# Mutating an antibody against a STAS/SEC14 domain protein

The target is a STAS/SEC14 domain-containing protein from Streptomycetaceae.

Target sequence: MTTELDRDDFGRITHDPATGRLELEWFESTANMTDQDFRRSLDRLAELAEEHRPRHVVIDVTLFGFAPGPDTAHWREETIIPRYNDAGIEKFGFVMPPGSPPSGEPVPEPGADFPTGWFASRAALEAWLKQP

Starting antibody Fv, numbered sequentially along each chain: VH: QVQLVQSGAEVKKPGASVKVSCKASGYDSTKHLMNWVRQAPGQGLEWMGNIKFYNGETNYNEKFKNRVTMTRDTSTSTVYMELSSLRSEDTAVYYCAREARLFLDYWGQGTLVTVSS VL: DIVMTQSPDSLAVSLGERATINCKSSQSLYFLQFNMNLLTWYQQKPGQPPKLLIYWASTRASGVPDRFSGSGSGTDFTLTISSLQAEDVAVYYCQNGLDGSRTFGGGTKVEIK

In silico complex, binder last:
Amino acid sequence: MTTELDRDDFGRITHDPATGRLELEWFESTANMTDQDFRRSLDRLAELAEEHRPRHVVIDVTLFGFAPGPDTAHWREETIIPRYNDAGIEKFGFVMPPGSPPSGEPVPEPGADFPTGWFASRAALEAWLKQP
Amino acid sequence: QVQLVQSGAEVKKPGASVKVSCKASGYDSTKHLMNWVRQAPGQGLEWMGNIKFYNGETNYNEKFKNRVTMTRDTSTSTVYMELSSLRSEDTAVYYCAREARLFLDYWGQGTLVTVSS
Amino acid sequence: DIVMTQSPDSLAVSLGERATINCKSSQSLYFLQFNMNLLTWYQQKPGQPPKLLIYWASTRASGVPDRFSGSGSGTDFTLTISSLQAEDVAVYYCQNGLDGSRTFGGGTKVEIK
Repeated sequence: MTTELDRDDFGRITHDPATGRLELEWFESTANMTDQDFRRSLDRLAELAEEHRPRHVVIDVTLFGFAPGPDTAHWREETIIPRYNDAGIEKFGFVMPPGSPPSGEPVPEPGADFPTGWFASRAALEAWLKQP
Repeated sequence: QVQLVQSGAEVKKPGASVKVSCKASGYDSTKHLMNWVRQAPGQGLEWMGNIKFYNGETNYNEKFKNRVTMTRDTSTSTVYMELSSLRSEDTAVYYCAREARLFLDYWGQGTLVTVSS
Repeated sequence: DIVMTQSPDSLAVSLGERATINCKSSQSLYFLQFNMNLLTWYQQKPGQPPKLLIYWASTRASGVPDRFSGSGSGTDFTLTISSLQAEDVAVYYCQNGLDGSRTFGGGTKVEIK
């Protein structure tokens, strides 16, 4: 049973303990985001990953309208990715906006112990998450 | 049927100010940024800044930040760009352009501002 | 600010021939959340406002003919017109979508040879 753990103006975080999935769904209002808002949301997602120890983390970016600055991108790589490693995440997936170009096979991001994949549909994401 | 309709051409003297309007229709303006881009005669496109229609927060190109003011009126779905202390090199067509998912998808028709003594 | 450099400044191409326009950014335009590059191409025909042509480096906007294609990644990008038509006479601009400054390249004028 999926439960909403957190919500703010920019997104919601849900958890399904049966599948071991933690999901952040971004809202269209992310067009109004700041770097500080983005960092706060990712901190919250990481806290919940540390608490619930899901197998999988998913971020739905289908409506996402914010580009973090380079310092924030580096911060995510150096600060957030290690927290996912320590939480034992096995797979990380993005659900991309409609019209996105094809993605290659899932591979680890820099510093990650787990593969990251980008999917043009939820069906493709679900198929990948079910693979051993 | 997204439309961006700008105010008409302006002729100004050096040292004056100009305020160009851009009325948006056909979409929920609170979910988008509006950008201003200018083009001097025979020249390329120059980004001036943008405004979040939702709360009026602005991000200006450093070149213009001391002379440009962008505002919005939520009741009319209109954004404004005001450029002060005009010089002859400010003669340009000024465009508003809507930002969606990190690109400019719709453009206004442009407003010619001529600065001459 | 990310600096966008286009080349060439102008290009004369015979009808039906290939036109190639290059755009280089001073920093990578890779956007992790979309796994793509935030590079946009606009077409500006004489006397008209710019028009969206290609976004996310390689995705054609609605109504854009198949002869237009975008490619490249990181800092190096290309717009290709595979078979130039008379209506393609325009100035083409690349734009950075990654940093807050939304900077444009200097433009490339395409003419019929």

Every structure and binding effect here is a computed prediction, not a measurement.

1. Light Phe31, in CDR-L1, rests against the target's Phe64, Ala67 and Pro68. What is the predicted verdict on light F31L? Result: beneficial, and the variant becomes the parent sequence. Leucine keeps only the Ala67 contact, so the contacts alone don't explain the gain. A smaller hydrophobic side chain may fit this loop more comfortably.

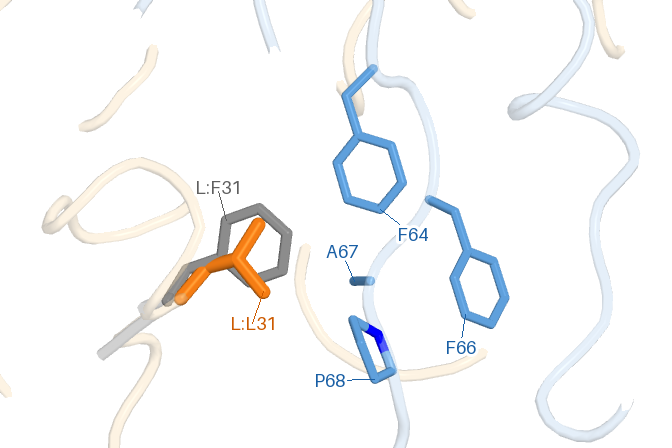
Light F31L beside target Phe64, Ala67 and Pro68, with the old side chain gray, the new one orange and target residues blue. In every panel, a dashed line is a polar contact in that particular model; the text goes by what most predictions agree on, which may be fewer bonds.

2. Light Asn35 lies against target Trp118. Does light N35W leave predicted binding better or worse than in the parent sequence? Result: much worse. The complex can no longer be modelled with confidence. A large indole ring plausibly has no room where the small amide sat.

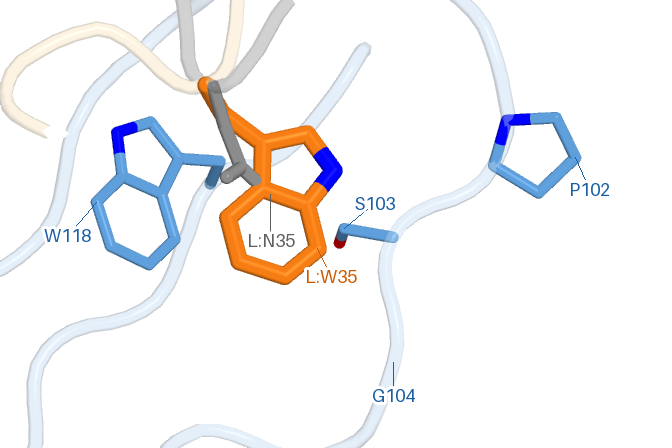
Light N35W near target Ser103 and Trp118.

3. Heavy Lys52 hydrogen-bonds to the target backbone at Asn32 and Met33. Light Phe34 contacts target Val61, Phe64 and Pro97, and light Thr59 grazes Gly99 and Pro101. Do heavy K52T, light F34Y and light T59S together weaken or strengthen the modelled association? Result: they weaken it greatly. Thr52 still bonds to Asn32 but loses the backbone bonds, Tyr34 trades Pro97 for Phe94 and Met96, and Ser59 bonds to the Gly99 backbone. Shortening the lysine or burying a hydroxyl could each be costly.

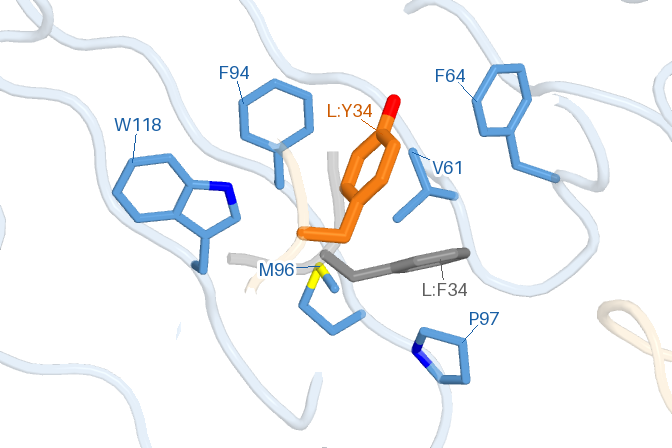
Light F34Y among target Val61, Phe64, Phe94, Met96 and Pro97.

4. Heavy Leu102, in CDR-H3, covers target Gly65, Phe66 and Ala67. Is the heavy L102F variant predicted to be a stronger binder than the parent sequence? Result: no, about equivalent, so leucine stays. Phenylalanine covers the same stretch, apparently gaining little from its extra bulk. Elsewhere, heavy Lys31 gains a salt bridge to target Glu28 while other heavy-chain contacts lapse.

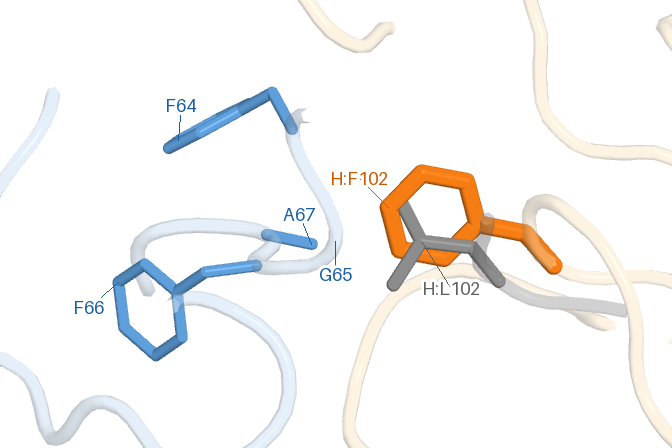
Heavy L102F against target Gly65, Phe66 and Ala67.

5. Heavy Tyr54 touches target Asn32. Light Leu32 nestles against target Phe94 and Trp118, bonding to the latter through its backbone, and light Phe34 meets Val61, Phe64 and Pro97. Do heavy Y54L, light L32I and light F34P reduce predicted affinity? Result: yes, sharply. No reliable binding arrangement emerges. Proline could distort CDR-L1 by restricting its backbone, though the other mutations may share the blame.

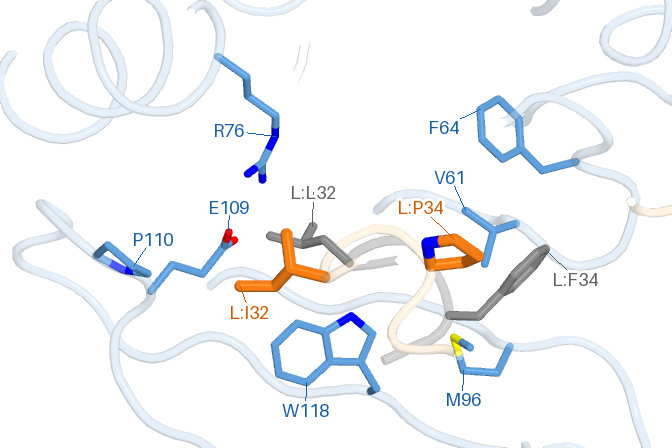
Light L32I and F34P near target Val61, Phe64, Glu109 and Trp118.

6. Light Leu32 sits against the target's strand residues Phe94 and Trp118. What is the predicted verdict on light L32F alone? Result: detrimental. The ring only brushes Glu109 and Trp118, and the backbone hydrogen bond to Trp118 disappears. Phenylalanine is hydrophobic too, so the likely trouble is its shape.

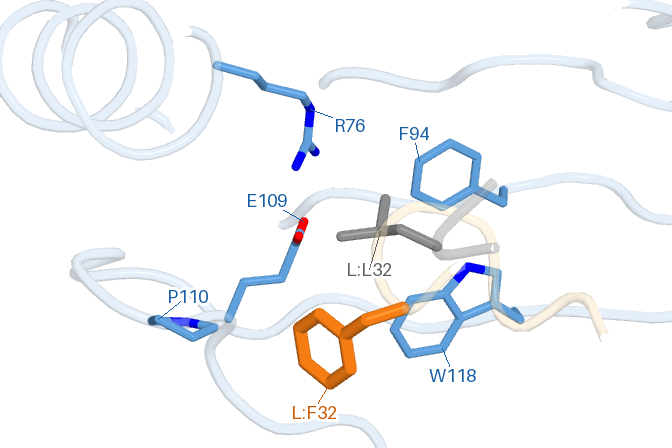
Light L32F near target Phe94, Glu109 and Trp118.

7. Heavy Leu33 touches target Ala31, heavy Leu102 covers Gly65 through Ala67, and light Leu38 just reaches Ala67. Do heavy L33I, heavy L102I and light L38V leave predicted binding better or worse? Result: much worse. Both isoleucines keep their contacts, but Val38 has no lasting one, and light Leu32 slips off target Phe94. These changes hardly explain so large a drop. Branching close to the backbone may subtly reshape the loops.

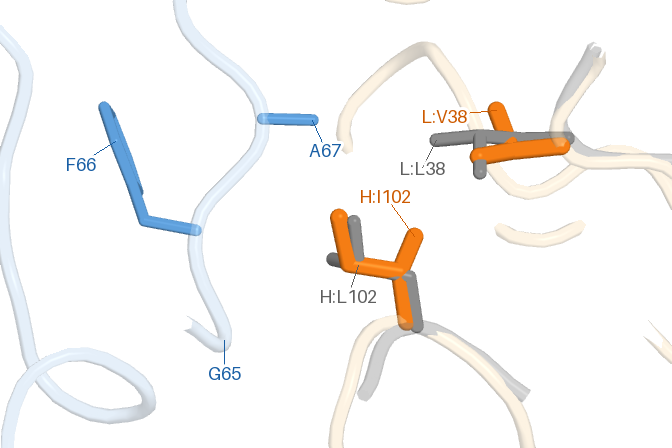
Heavy L102I and light L38V near target Gly65, Phe66 and Ala67.

8. Light Phe34 spans target Val61, Phe64 and Pro97. Does light F34I weaken or strengthen the modelled association? Result: it strengthens it greatly, and this is the new parent sequence. Isoleucine contacts only Val61, while neighbouring light Gln33 now reaches target Phe38. A compact hydrophobic residue may let the loop settle better than a ring does, even though it touches less.

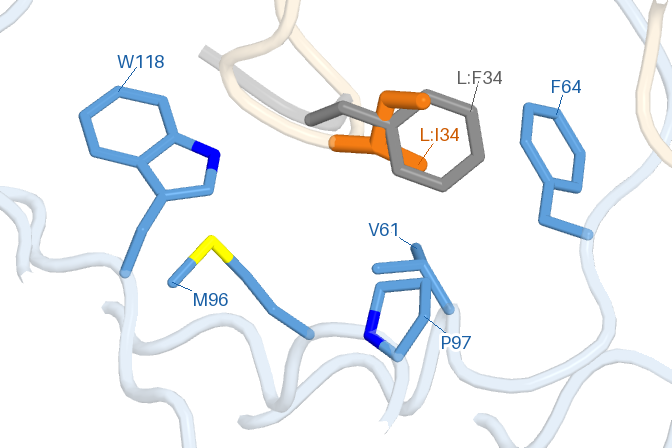
Light F34I beside target Val61, Phe64 and Pro97.

9. Heavy Asp28 has no consistent target contact, light Leu32 meets Phe94 and Trp118, and light Met36 lies along Ser100 and Pro101. Is a variant with heavy D28N, light L32F and light M36V predicted to bind more strongly? Result: no, more weakly. Asn28 stays out of contact, and the shorter Val36 only skims Pro101. Phe32 keeps leucine's contacts this time and adds Arg76 and Glu109. The lost methionine packing may matter, although L32F was already unfavorable alone.

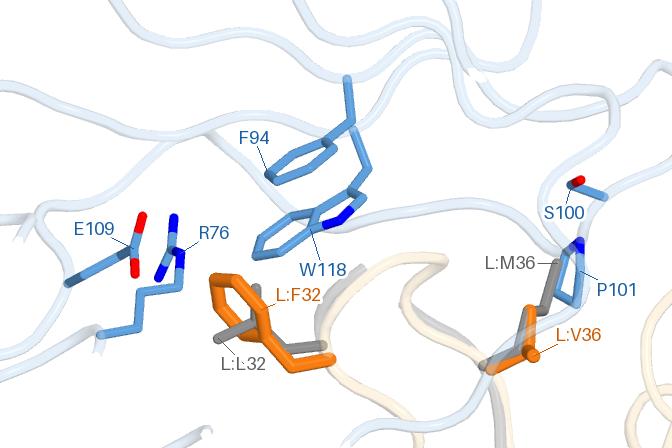
Light L32F and M36V near target Phe94, Ser100, Pro101 and Trp118.

10. Light Leu32 contacts target Phe94 and Trp118, light Ile34 touches Val61, and light Leu98 grazes Ala67. Do light L32F, I34H and L98A reduce predicted affinity? Result: yes, severely. Phe32 turns toward Phe38, Ala73 and Arg76, and Ala98 remains peripheral. His34 bonds to the Val61 backbone and reaches Phe64 and Pro97. Rings at both 32 and 34 may force a poorer loop fit despite the added contacts, but no mutation is isolated here.

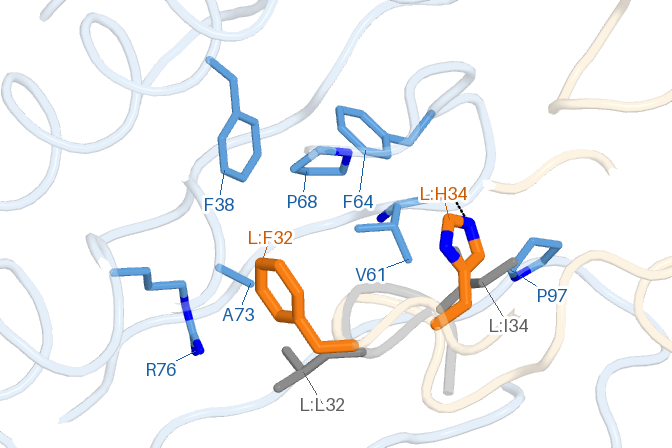
Light L32F and I34H near target Phe38, Val61, Phe64 and Arg76.

11. Heavy Tyr54 touches target Asn32, heavy Leu102 covers the loop around Gly65, and light Leu31 meets Ala67. What is the predicted verdict on heavy Y54L, heavy L102R and light L31Y? Result: highly detrimental. The prediction yields no dependable complex, so the cause is uncertain. Arginine brings charge to a nonpolar patch, and tyrosine restores a ring where leucine was preferred to phenylalanine.

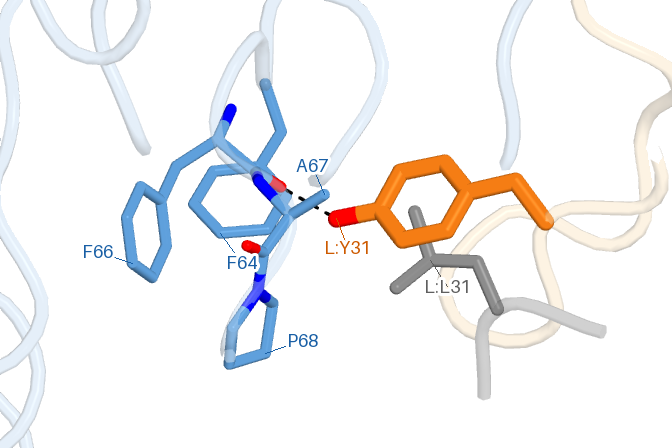
Light L31Y near target Phe64, Ala67 and Pro68.

12. Light Leu32 has the target's aromatic Phe94 and Trp118 as its partners. Does light L32E leave predicted binding better or worse? Result: far worse. Glutamate loses those contacts and ends up close to target Glu109. It probably pays twice, giving up hydrophobic packing and placing two negative charges together.

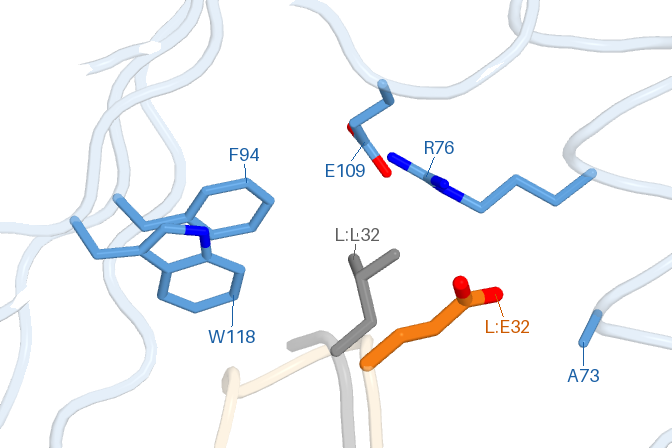
Light L32E near target Phe94, Glu109 and Trp118.

13. Heavy Lys31 contacts target Glu28 and Ser29, heavy Tyr54 touches Asn32, and heavy Arg101 loosely brushes Thr62 through Gly65 and Pro97. Do heavy K31L, Y54V and R101Q weaken or strengthen the modelled association? Result: they strengthen it, and all three join the parent sequence. Leu31 and Val54 keep their predecessors' partners. Gln101 hydrogen-bonds to the backbone of Thr62 and Phe64 and rests against Leu63. A shorter, neutral amide could suit that backbone better than arginine, but the credit belongs to the group.

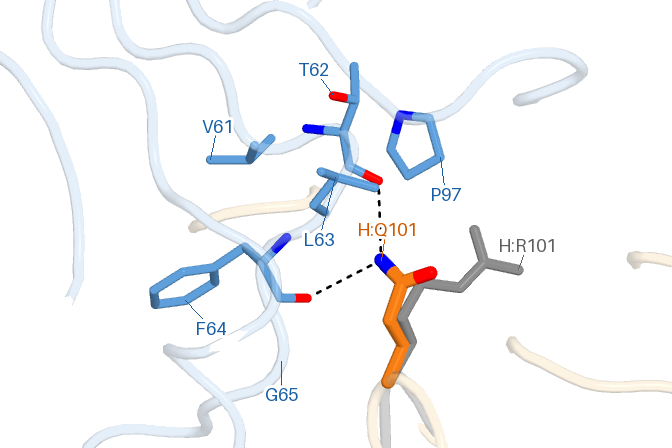
Heavy R101Q beside target Thr62, Leu63 and Phe64.

14. Light Leu31 rests on target Ala67. Is the light L31K variant predicted to be a stronger binder? Result: no, much weaker. Lysine moves to Pro68 and bonds to its backbone. Meanwhile light Leu32 loses its backbone bond to Trp118, and light Gln33 leaves Phe38 and Phe64. The new hydrogen bond seems to come at the expense of the whole loop's seating.

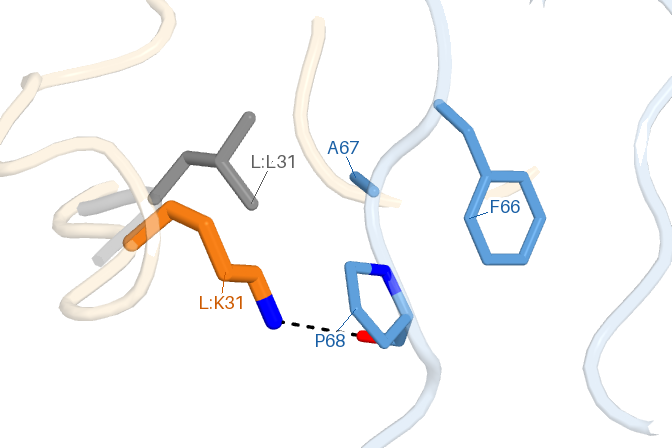
Light L31K beside target Ala67 and Pro68.

15. Heavy Leu31 lies against target Glu28 and Ser29. Does heavy L31N reduce predicted affinity? Result: no, it leaves it about the same, and leucine is retained. Asparagine keeps both contacts and adds a hydrogen bond to target Asn32. This polar surface appears to accept either chemistry, perhaps because a bond here merely replaces one to water.

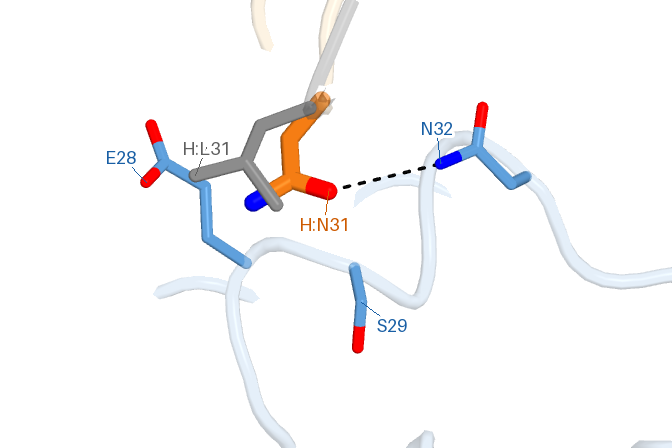
Heavy L31N beside target Glu28, Ser29 and Asn32.

16. Heavy Thr30 bonds through its backbone to target Asn32, light Leu32 contacts Phe94 and Trp118, and light Ile34 touches Val61. What is the predicted verdict on heavy T30S, light L32I and light I34T? Result: detrimental. Ser30 keeps its bond and Thr34 still meets Val61, while Ile32 holds Trp118 but exchanges Phe94 for Glu109. Losing Phe94 and putting a hydroxyl beside Val61 are both plausible costs.

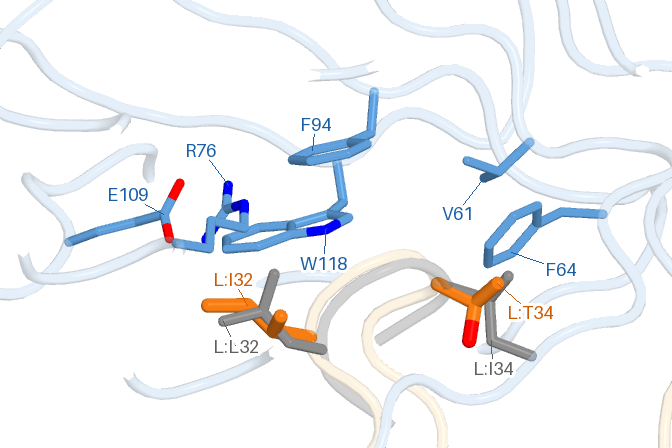
Light L32I and I34T near target Val61, Phe94, Glu109 and Trp118.

The best design overall is variant 13, carrying light F31L and F34I with heavy K31L, Y54V and R101Q. Its interface is modelled confidently, and it is predicted to bind far better than the starting antibody.

Final sequence: VH: QVQLVQSGAEVKKPGASVKVSCKASGYDSTLHLMNWVRQAPGQGLEWMGNIKFVNGETNYNEKFKNRVTMTRDTSTSTVYMELSSLRSEDTAVYYCAREAQLFLDYWGQGTLVTVSS VL: DIVMTQSPDSLAVSLGERATINCKSSQSLYLLQINMNLLTWYQQKPGQPPKLLIYWASTRASGVPDRFSGSGSGTDFTLTISSLQAEDVAVYYCQNGLDGSRTFGGGTKVEIK

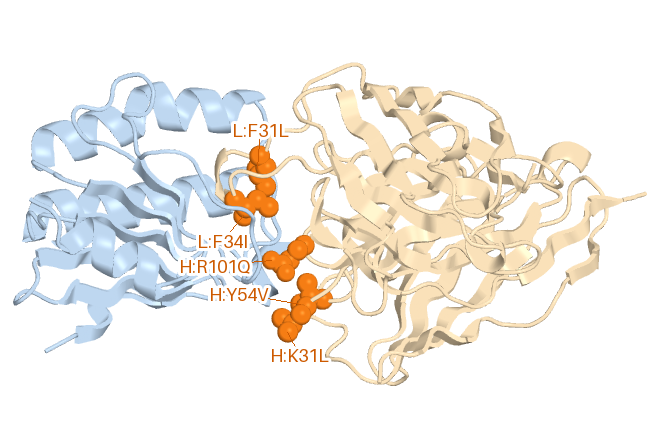
The final complex, with the target pale blue, the binder pale orange and side chains that differ from the start as orange spheres.

What does this target want from a binder? The predictions favor a CDR-L1 with medium-sized aliphatic side chains: light Leu31 against target Ala67, light Leu32 against Phe94 and Trp118, and light Ile34 against Val61. Around them, the best design keeps light Gln33 against Phe38, Phe64 and Pro68, a small polar Asn35 by Ser103 and Trp118, and a long Met36 along Ser100 and Pro101. Light Trp56 covers Pro97.

On the heavy chain, the predictions favor a hydrophobic residue at 102, leucine or phenylalanine, over target Gly65 and Phe66. Gln101 bonds to the neighbouring target backbone, though its benefit appears only in combination. Heavy Lys52 and Val54 meet target Asn32, and heavy 31 takes leucine or asparagine about equally well.

The predictions disfavor aromatic rings at light 31, 32, 34 and 35, lysine at light 31, and negative charge at light 32 near target Glu109. In these models, a side chain that fits its loop counts for more than one that touches extra target residues.